The starting design, a 68-residue minibinder, lay with two helices against a RES domain-containing protein from Pseudomonadota, the second helix making most of the contacts.

Target sequence: MQGWRVAKEKRINDLTGAGAAIAGGRWNDVDVPAVYLGLSPGICSLETFVHTTSRVQPPLKIALIELPDDPGLYWEPGFKDLPMGWNAVPADRPSMDFGTRWLRSTSHLGLIVPSVVMPLERNLVLNPAHPAMGMVRIKEVYNFAYDERMFKDFPKTLQ

Starting binder: DYSGLSKEEKKEKYKELRKKYEEVKEAYLNSLKNNPGLSEKEVEKLYKEQDKQSDALVDIMIKIILSQ

Co-folded model of the target and the binder:
């Protein structure tokens, strides 16, 4: 099984999940470690892009993450199992609390969830406290840059 | 320095650092908002300065998280 990640060079090899614990994410609360991956290189790049507030970018990397194939290590809740408001923009308590309860349970290595950015795609949240985390490997790391046309009408100042 | 702190002191230090981190990010955004005429080079300089400060705070916060 494969996952994908975009990050600064300094952070691309860090699988501790400490970075996501700093501010929280859609599926984890502040102080709760989690590793966010996309199930395709396209979706992980879009997930990073939608949080981009400036045309100025640090040097980025994209990593291919090799994951164990055992389906028992992953949980993909159905849409009926997701809390109402899981897809809020910006992310809100329903998905953060749901993901945090799952992370604290240590029941699986990974949580497979719909992308709010592209609902036909899936993201993967890894629990760094799960015993199978030792099977997760960064297989390849590439230089990454967004196509300049993506910034064509990008505002120079923010509100 | 966090090396001699109790668990409770680490928790308070982490909260303080997280607040500083948010302040650094907000100050950068306010600089852009208050100075719409900046060149791309000037914006890049401001970005790099906030990135240096915020990255240093992230380094310390990661160490605290991993020490628990």
């Amino acid at each position: 099984m494969q996952g994908w990640r975009v990050a600064k060079e300094k952070r691309i090899n860090d699988l501790t999940g400490a970075g996501a614990a700093i501010a929280g994410g859609r599926w984890n609360d502040v102080d709760v470690p989690a590793v966010y991956l996309g199930l395709s290189p396209g979706i992980c790049s879009l997930e990073t892009f939608v949080h981009t507030t400036s045309r100025v970018q640090p040097p980025l990397k994209i990593a291919l993450i090799e994951l164990p194939d055992d389906p028992g290590l992953y949980w993909e809740p159905g849409f009926k199992d997701l809390p109402m408001g899981w897809n809020a923009v910006p992310a809100d308590r329903p998905s953060m609390d749901f993901g945090t309860r799952w992370l604290r349970s240590t029941s699986h290595l990974g949580l497979i969830v719909p992308s709010v950015v592209m609902p036909l795609e899936r993201n993967l949240v890894l629990n760094p406290a799960h015993p199978a985390m030792g099977m997760v490997r960064i297989k390849e790391v590439y230089n990454f840059a967004y196509d300049e046309r993506m910034f064509k009408d990008f505002p120079k100042t923010l509100q | 320095d966090y090396s001699g702190l109790s668990k409770e002191e680490k928790k308070e230090k982490y909260k303080e650092l997280r607040k500083k981190y948010e302040e650094v990010k907000e100050a950068y955004l306010n600089s852009l908002k208050n100075n719409p005429g900046l060149s791309e080079k000037e914006v890049e300089k401001l970005y790099k300065e906030q990135d240096k400060q915020s990255d240093a705070l992230v380094d310390i916060m990661i160490k605290i998280i991993l020490s628990q």

On helix 2, binder Asp51, Asp55 and Asp59 formed salt bridges with a basic patch of target Lys8, Lys10 and Arg11. To one side, binder Val58 and Met61 covered target Ile22; to the other, binder Glu44 and Tyr47 met target Val56. Nothing was assayed, and all structures and effects on binding were model predictions. Each trial made replacements in the best binder so far, termed the parent sequence.

Trial 1 made E22V/Y28N in helix 1. Glu22 had no steady target contact, while Tyr28 hydrogen-bonded to target Ser54. The predicted outcome for binding was an improvement, and both replacements were kept. Neither new residue engaged the target, but binder Glu40 reached target Lys156, and binder Ile65 met target Ile22 as binder Val58 left it. These contacts offered no clear explanation.

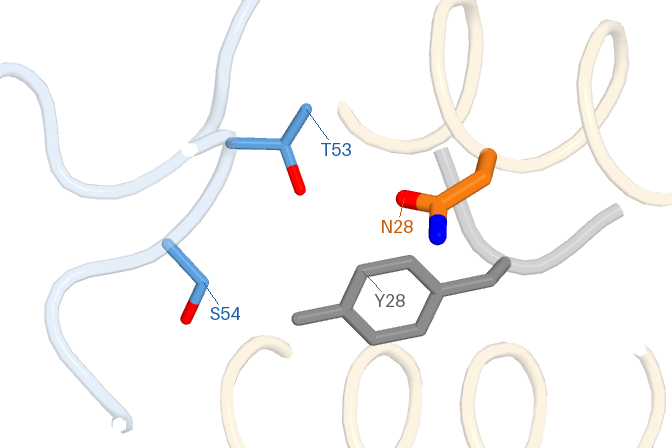
Y28N near target Thr53 and Ser54, with the old side chain gray, the new one orange and target residues blue. Here and below, any dashes link polar atoms that lie close in one sampled model; only those that persist from model to model count as bonds in the text.

Trial 2 introduced R18Q/S31A/V58I. Arg18 hydrogen-bonded to the backbone of target Ile22 and touched target Val30, Ser31 had no steady partner, and Val58 met target Arg11. Computed affinity went down, and the parent sequence stayed. The variant could not be placed reliably, leaving the cause unresolved.

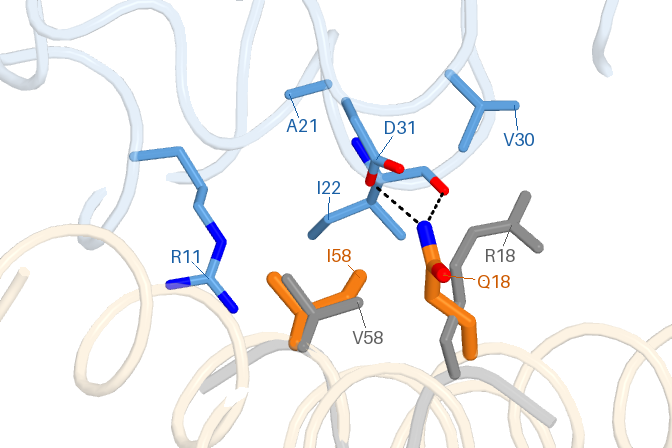
R18Q/V58I with target Arg11, Ala21, Ile22, Val30 and Asp31.

In trial 3, R18K/L66Y altered the same arginine and Leu66, which rested against target Thr16. This binder was predicted to stick far worse than the parent sequence and was discarded. No dependable pose emerged. Lysine keeps the charge but may not reproduce arginine's hydrogen bonding, or tyrosine may have been too large at position 66.

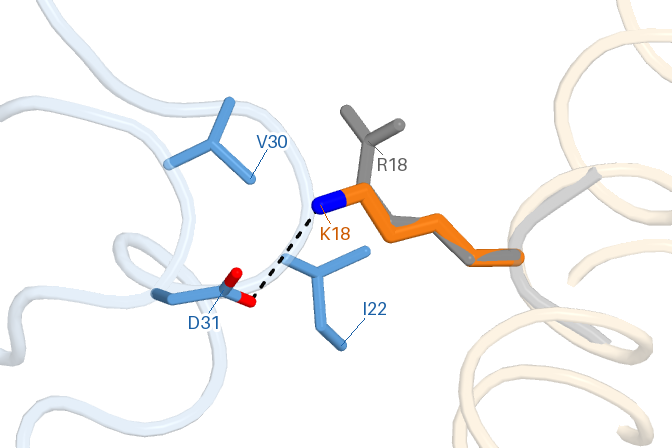
R18K with target Ile22, Val30 and Asp31.

Trial 4 combined Y21H/I65L. Both old residues touched target Ile22, and Ile65 also met target Ala18. The modelled outcome was a decline in binding, and neither replacement was kept. His21 only grazed target Ile22, and Leu65 retained target Ala18 alone. Binder Arg18 traded its backbone hydrogen bond for a salt bridge with target Asp31. Poorer burial of the target's hydrophobic Ile22 was a plausible cause.

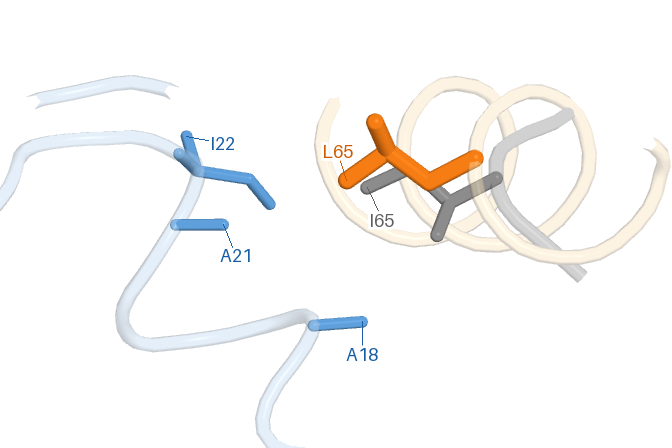
I65L with target Ala18, Ala21 and Ile22.

Trial 5, D59E/L66I, changed the aspartate paired with target Lys10 and Arg11 and the leucine beside target Thr16. Predicted affinity fell, so the parent sequence stood. Ile66 kept the threonine contact, but Glu59 bridged only to target Arg11, merely touching Lys10, and binder Asp55 also lost its bridge to that lysine. Glutamate's extra methylene may have misaligned the charge network.

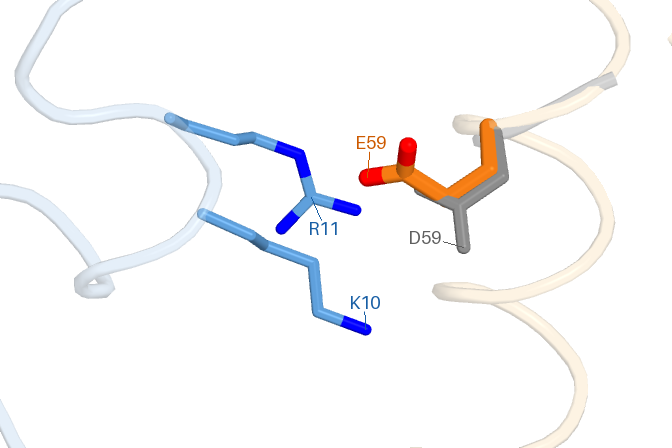
D59E with target Lys10 and Arg11.

Trial 6 made R18Q/E40P, where Arg18 contacted target Ile22 and Val30, and Glu40 lay against target Lys156. The resulting binder was expected to hold the target better than the parent sequence and succeeded it. Gln18 preserved the hydrogen bond to the target's Ile22 backbone and added one to target Asp31, while Pro40 only brushed the lysine. An amide suits such polar partners, and proline may have steadied the start of helix 2, but their contributions were not separated.

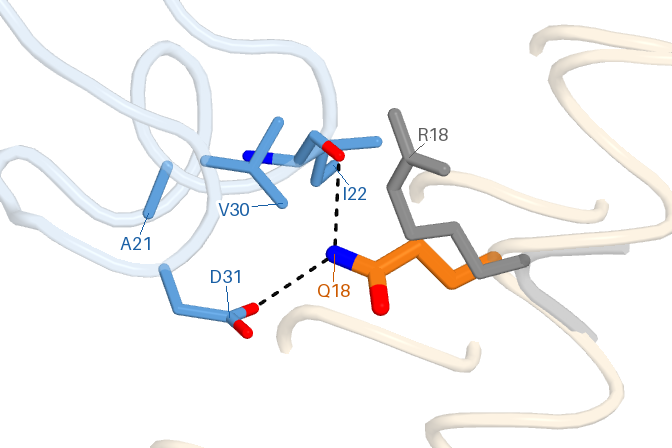
R18Q with target Ala21, Ile22, Val30 and Asp31.

In trial 7, L32I/D59R replaced a leucine touching target Leu158 and the aspartate bridging target Lys10 and Arg11. The prediction was a large decline in binding, and the variant was dropped. It had no trustworthy pose. Repulsion between binder Arg59 and the basic patch was the likeliest reason, although L32I was not tested alone.

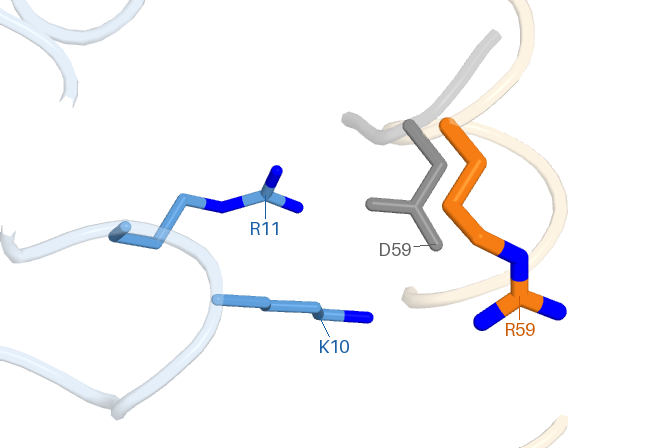
D59R laid onto the parent sequence's pose, with target Lys10 and Arg11.

Trial 8 introduced Y21I/P40A. Tyr21 leaned on target Ile22, and Pro40 skimmed target Lys156. Modelled affinity went down sharply, and the parent sequence remained. Neither new residue held a steady contact, and the binder shifted, separating its Gln18 from target Asp31 and its Glu44 from target Val56. As with histidine, a smaller residue at position 21 may have covered target Ile22 poorly; losing proline's rigidity could also have mattered.

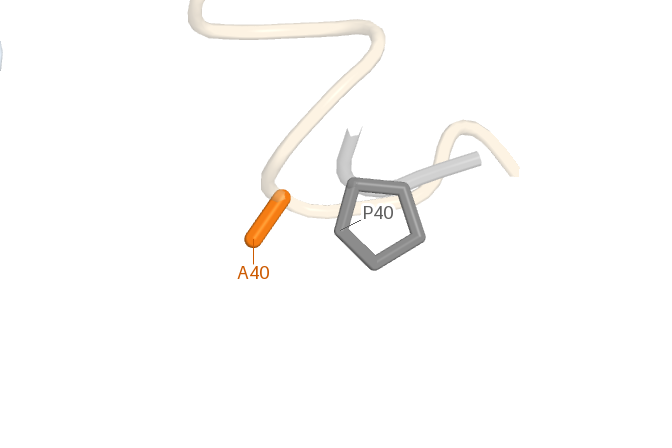
P40A, with the old binder laid onto the new pose and no target residue close enough to draw.

Trial 9 tested E44W/L66F. Glu44 lay against target Val56, and Leu66 was in marginal contact with target Thr16. This binder was predicted to stick far less well than the parent sequence and was set aside. No reliable complex was obtained, so crowding by either aromatic side chain remained a conjecture.

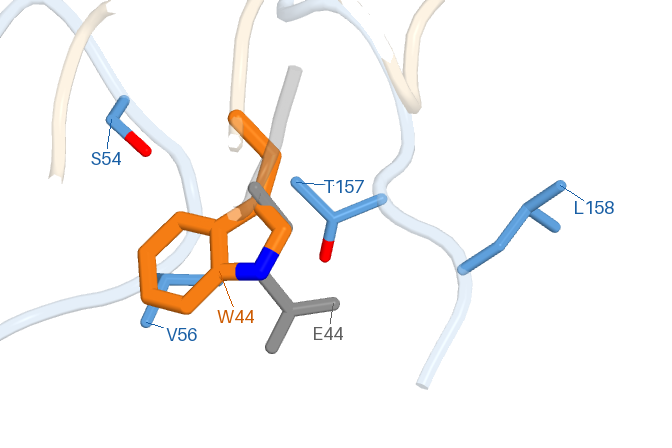
E44W with target Ser54, Val56, Thr157 and Leu158.

Trial 10 made Y47N/D55L. Tyr47 touched target Ser54 and Leu158, while Asp55 paired with target Lys8, Lys10 and Arg11. The computed outcome was a steep decline in binding, and neither replacement survived. The pose was uncertain. Leucine cannot form salt bridges and asparagine offers little packing surface, so either could have been responsible.

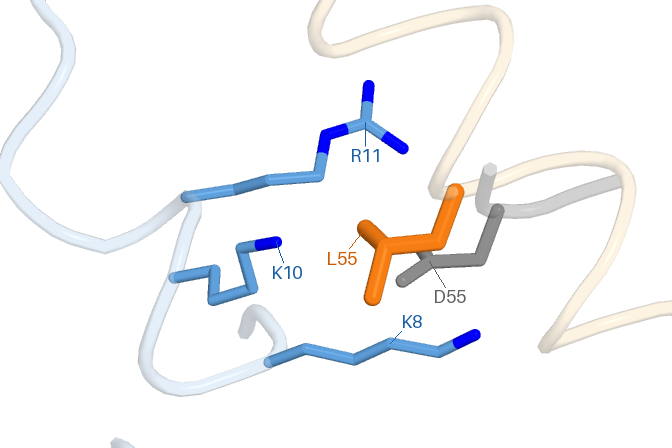
D55L with target Lys8, Lys10 and Arg11.

Trial 11 combined Q50Y/V58M/L66H. Gln50 had no steady partner, Val58 touched target Arg11 and Ile22, and Leu66 grazed target Thr16. Predicted affinity went up, and all three were carried forward. Met58 kept valine's partners and reached target Gly19, His66 settled against target Thr16, and Tyr50 stayed unengaged. Binder Asp55 also gained a backbone hydrogen bond with target Arg11. Long, flexible methionine may have filled the space better, though its effect was not isolated.

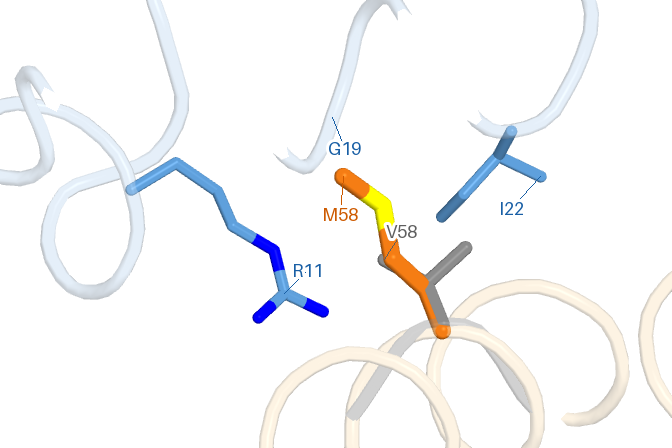
V58M with target Arg11, Gly19 and Ile22.

In trial 12, Y47F/D51E changed the tyrosine now against target Ser54 and Val56 and the aspartate paired with target Lys8. The binder was modelled as holding the target less well than the parent sequence and was not retained. Both new residues kept those contacts and added target Pro58, while binder Gln18 lost its packing against target Ile22. The contacts did not readily explain the decline.

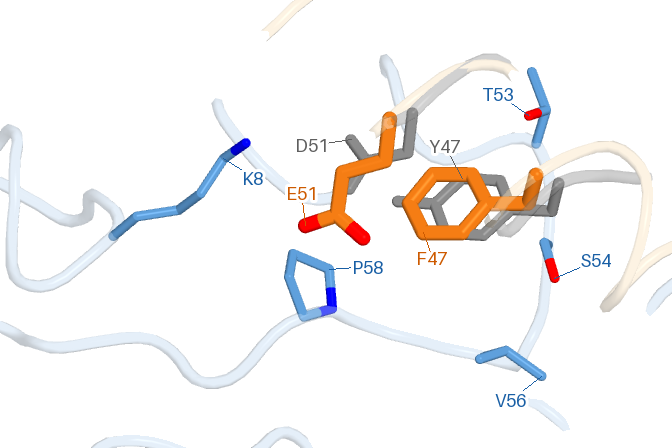
Y47F/D51E with target Lys8, Thr53, Ser54, Val56 and Pro58.

Trial 13 made E44D/Y47F, changing that tyrosine again along with Glu44, which also touched target Val56. The predicted result was improved binding, and the variant became the parent sequence. Phe47 kept tyrosine's contacts, whereas Asp44 added a hydrogen bond to target Ser54 and a salt bridge with target Arg55. Binder Pro40 and Val43 reached target Pro155. The shorter acid seemed to fit this loop better. Because trial 12 shared Y47F, the difference between the two lay in the acids at positions 44 and 51.

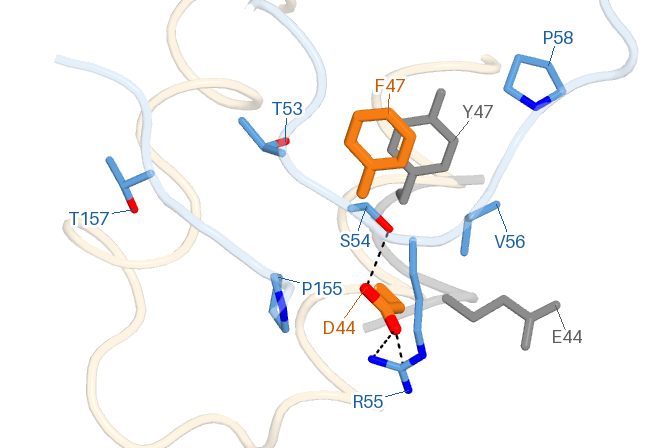
E44D/Y47F with target Thr53, Ser54, Arg55, Val56, Pro58, Pro155 and Thr157.

Trial 14 introduced N28Y/K41D. Asn28 lacked a steady contact, and Lys41 scarcely reached target Arg55. Computed affinity rose, and both replacements were adopted. The restored Tyr28 lay against target Thr53 and hydrogen-bonded to it, and Asp41 formed a salt bridge with target Arg55, although binder His66 left target Thr16. Turning like charges into an attracting pair probably helped. Tyrosine's share was less certain, since its removal had accompanied a gain in trial 1.

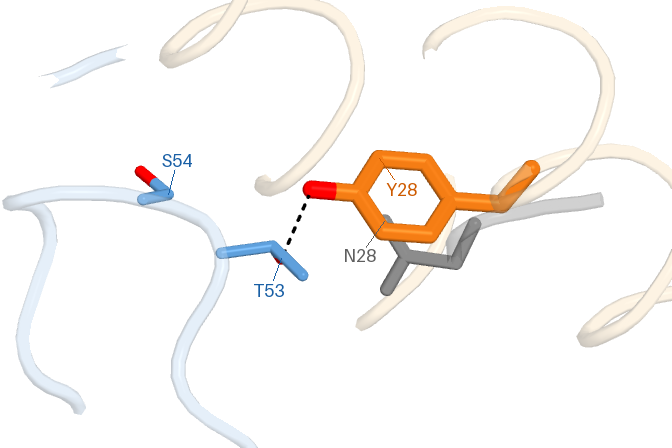
N28Y with target Thr53 and Ser54.

Trial 15 tested P36Y/D44W. Pro36, in the binder's loop, brushed target Thr157, while Asp44 engaged target Ser54, Arg55 and Val56. This binder was expected to stick worse than the parent sequence and was rejected. Tyr36 found no steady partner, and Trp44 kept only the valine. The pose moved, breaking the contacts of binder Gln18 and Tyr21 with target Ile22, perhaps because aspartate's polar anchor was gone.

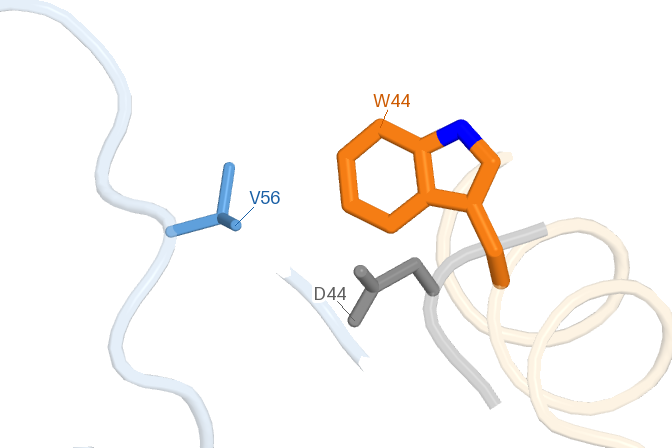
D44W with target Val56, the old binder laid onto the new pose.

In trial 16, D41N/D55Y replaced the acids paired with target Arg55 and with the basic patch, respectively. The modelled outcome was a large loss of binding, leaving the parent sequence in place. No pose could be assigned with confidence. As in trial 10, removing the charge of binder Asp55 was a likely cause, again confounded by a second replacement.

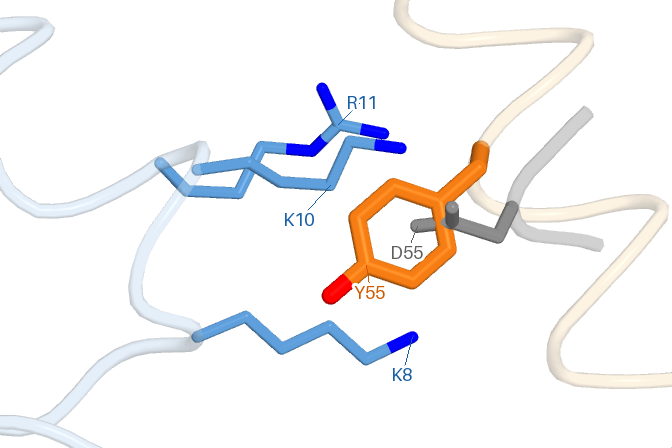
D55Y laid onto the parent sequence's pose, with target Lys8, Lys10 and Arg11.

Trial 17 made K33T/D44Y. Lys33 had no steady contact, and Asp44 held target Ser54, Arg55 and Val56. Predicted affinity dropped steeply, and the variant was discarded. Thr33 remained unengaged, and Tyr44 only grazed target Leu158. The binder shifted, pulling its Tyr21 off target Ile22 and loosening its Tyr28 from target Thr53. This again suggested that a bulky aromatic residue could not stand in for the small acid.

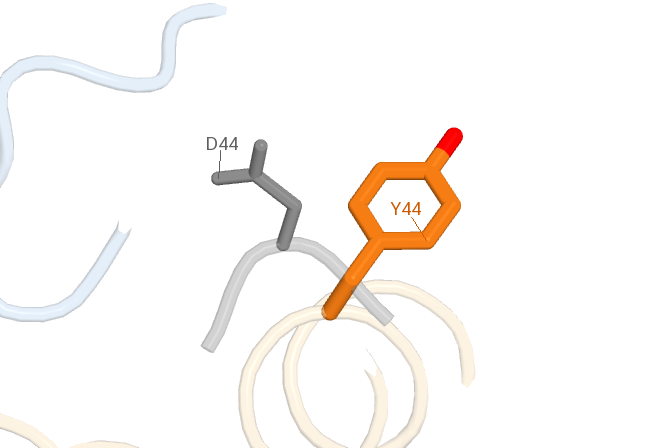
D44Y, with the old binder laid onto the new pose and no target residue near enough to show.

Trial 18 combined K48L/E49K/L57A. Of the old residues, only Lys48 steadily touched the target, at Val56. The binder was predicted to stick about as well as the parent sequence, which was retained. Leu48 kept that contact, and Lys49 and Ala57 made none. Leucine probably supplied the same nonpolar surface as lysine's hydrocarbon stem.

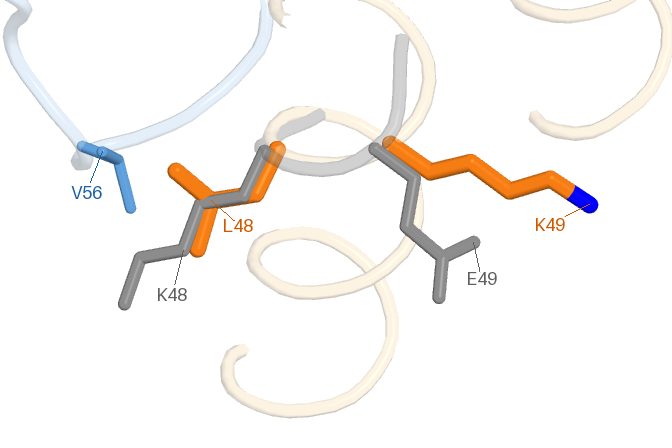
K48L/E49K with target Val56.

Trial 19 introduced Y21F/K45A. Tyr21 rested on target Ile22 and Ala23, whereas Lys45 had no steady partner. The computed outcome for binding was essentially no change, and the parent sequence stayed. Phe21 kept both contacts, and Ala45 made none. At target Ile22, binder Ile62 gained a contact while binder Gln18 lost its hydrogen bond. The ring at position 21 appeared to matter more than its hydroxyl.

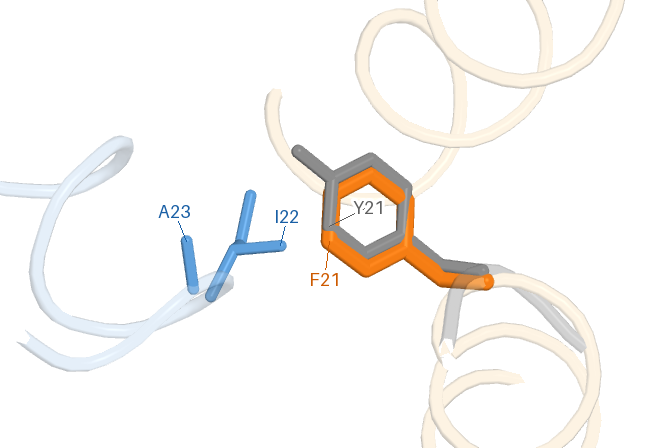
Y21F with target Ile22 and Ala23.

The best design was that of trial 14, which differed from the start by R18Q/E22V/E40P/K41D/E44D/Y47F/Q50Y/V58M/L66H. It was predicted to bind far better than the starting design, with a confidently modelled interface.

Final binder: DYSGLSKEEKKEKYKELQKKYVEVKEAYLNSLKNNPGLSPDEVDKLFKEYDKQSDALMDIMIKIIHSQ

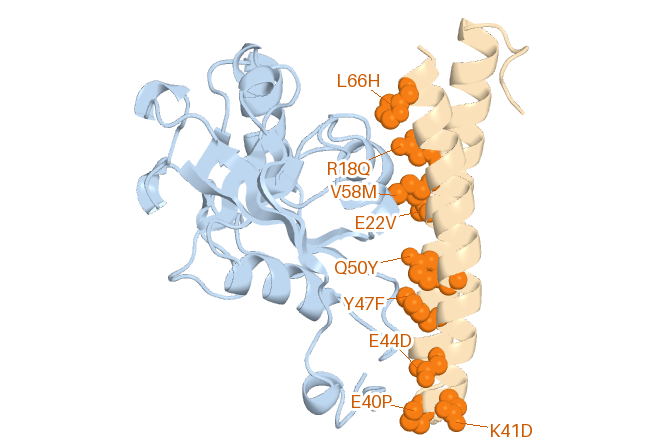
The whole final complex, with the target pale blue, the binder pale orange and side chains that differ from the start as orange spheres.

Overall, the predictions favored short acids along binder helix 2: Asp51, Asp55 and Asp59 facing target Lys8, Lys10 and Arg11, and Asp41 and Asp44 facing the target loop around Arg55. They also favored hydrophobic cover for target Ile22, from binder Met58, Met61 and a tyrosine or phenylalanine at position 21, with binder Gln18 supplying hydrogen bonds nearby. In the best model, binder Phe47 covered target Val56, binder Tyr28 met target Thr53, and binder Pro40 touched target Pro155. Because replacements always came in groups, these individual preferences remained inferences. The predictions disfavored variants that lengthened the binder's acids at 51 or 59, removed the negative charge at 55 or reversed it at 59, placed a bulky aromatic residue at 44, or put histidine or isoleucine at 21.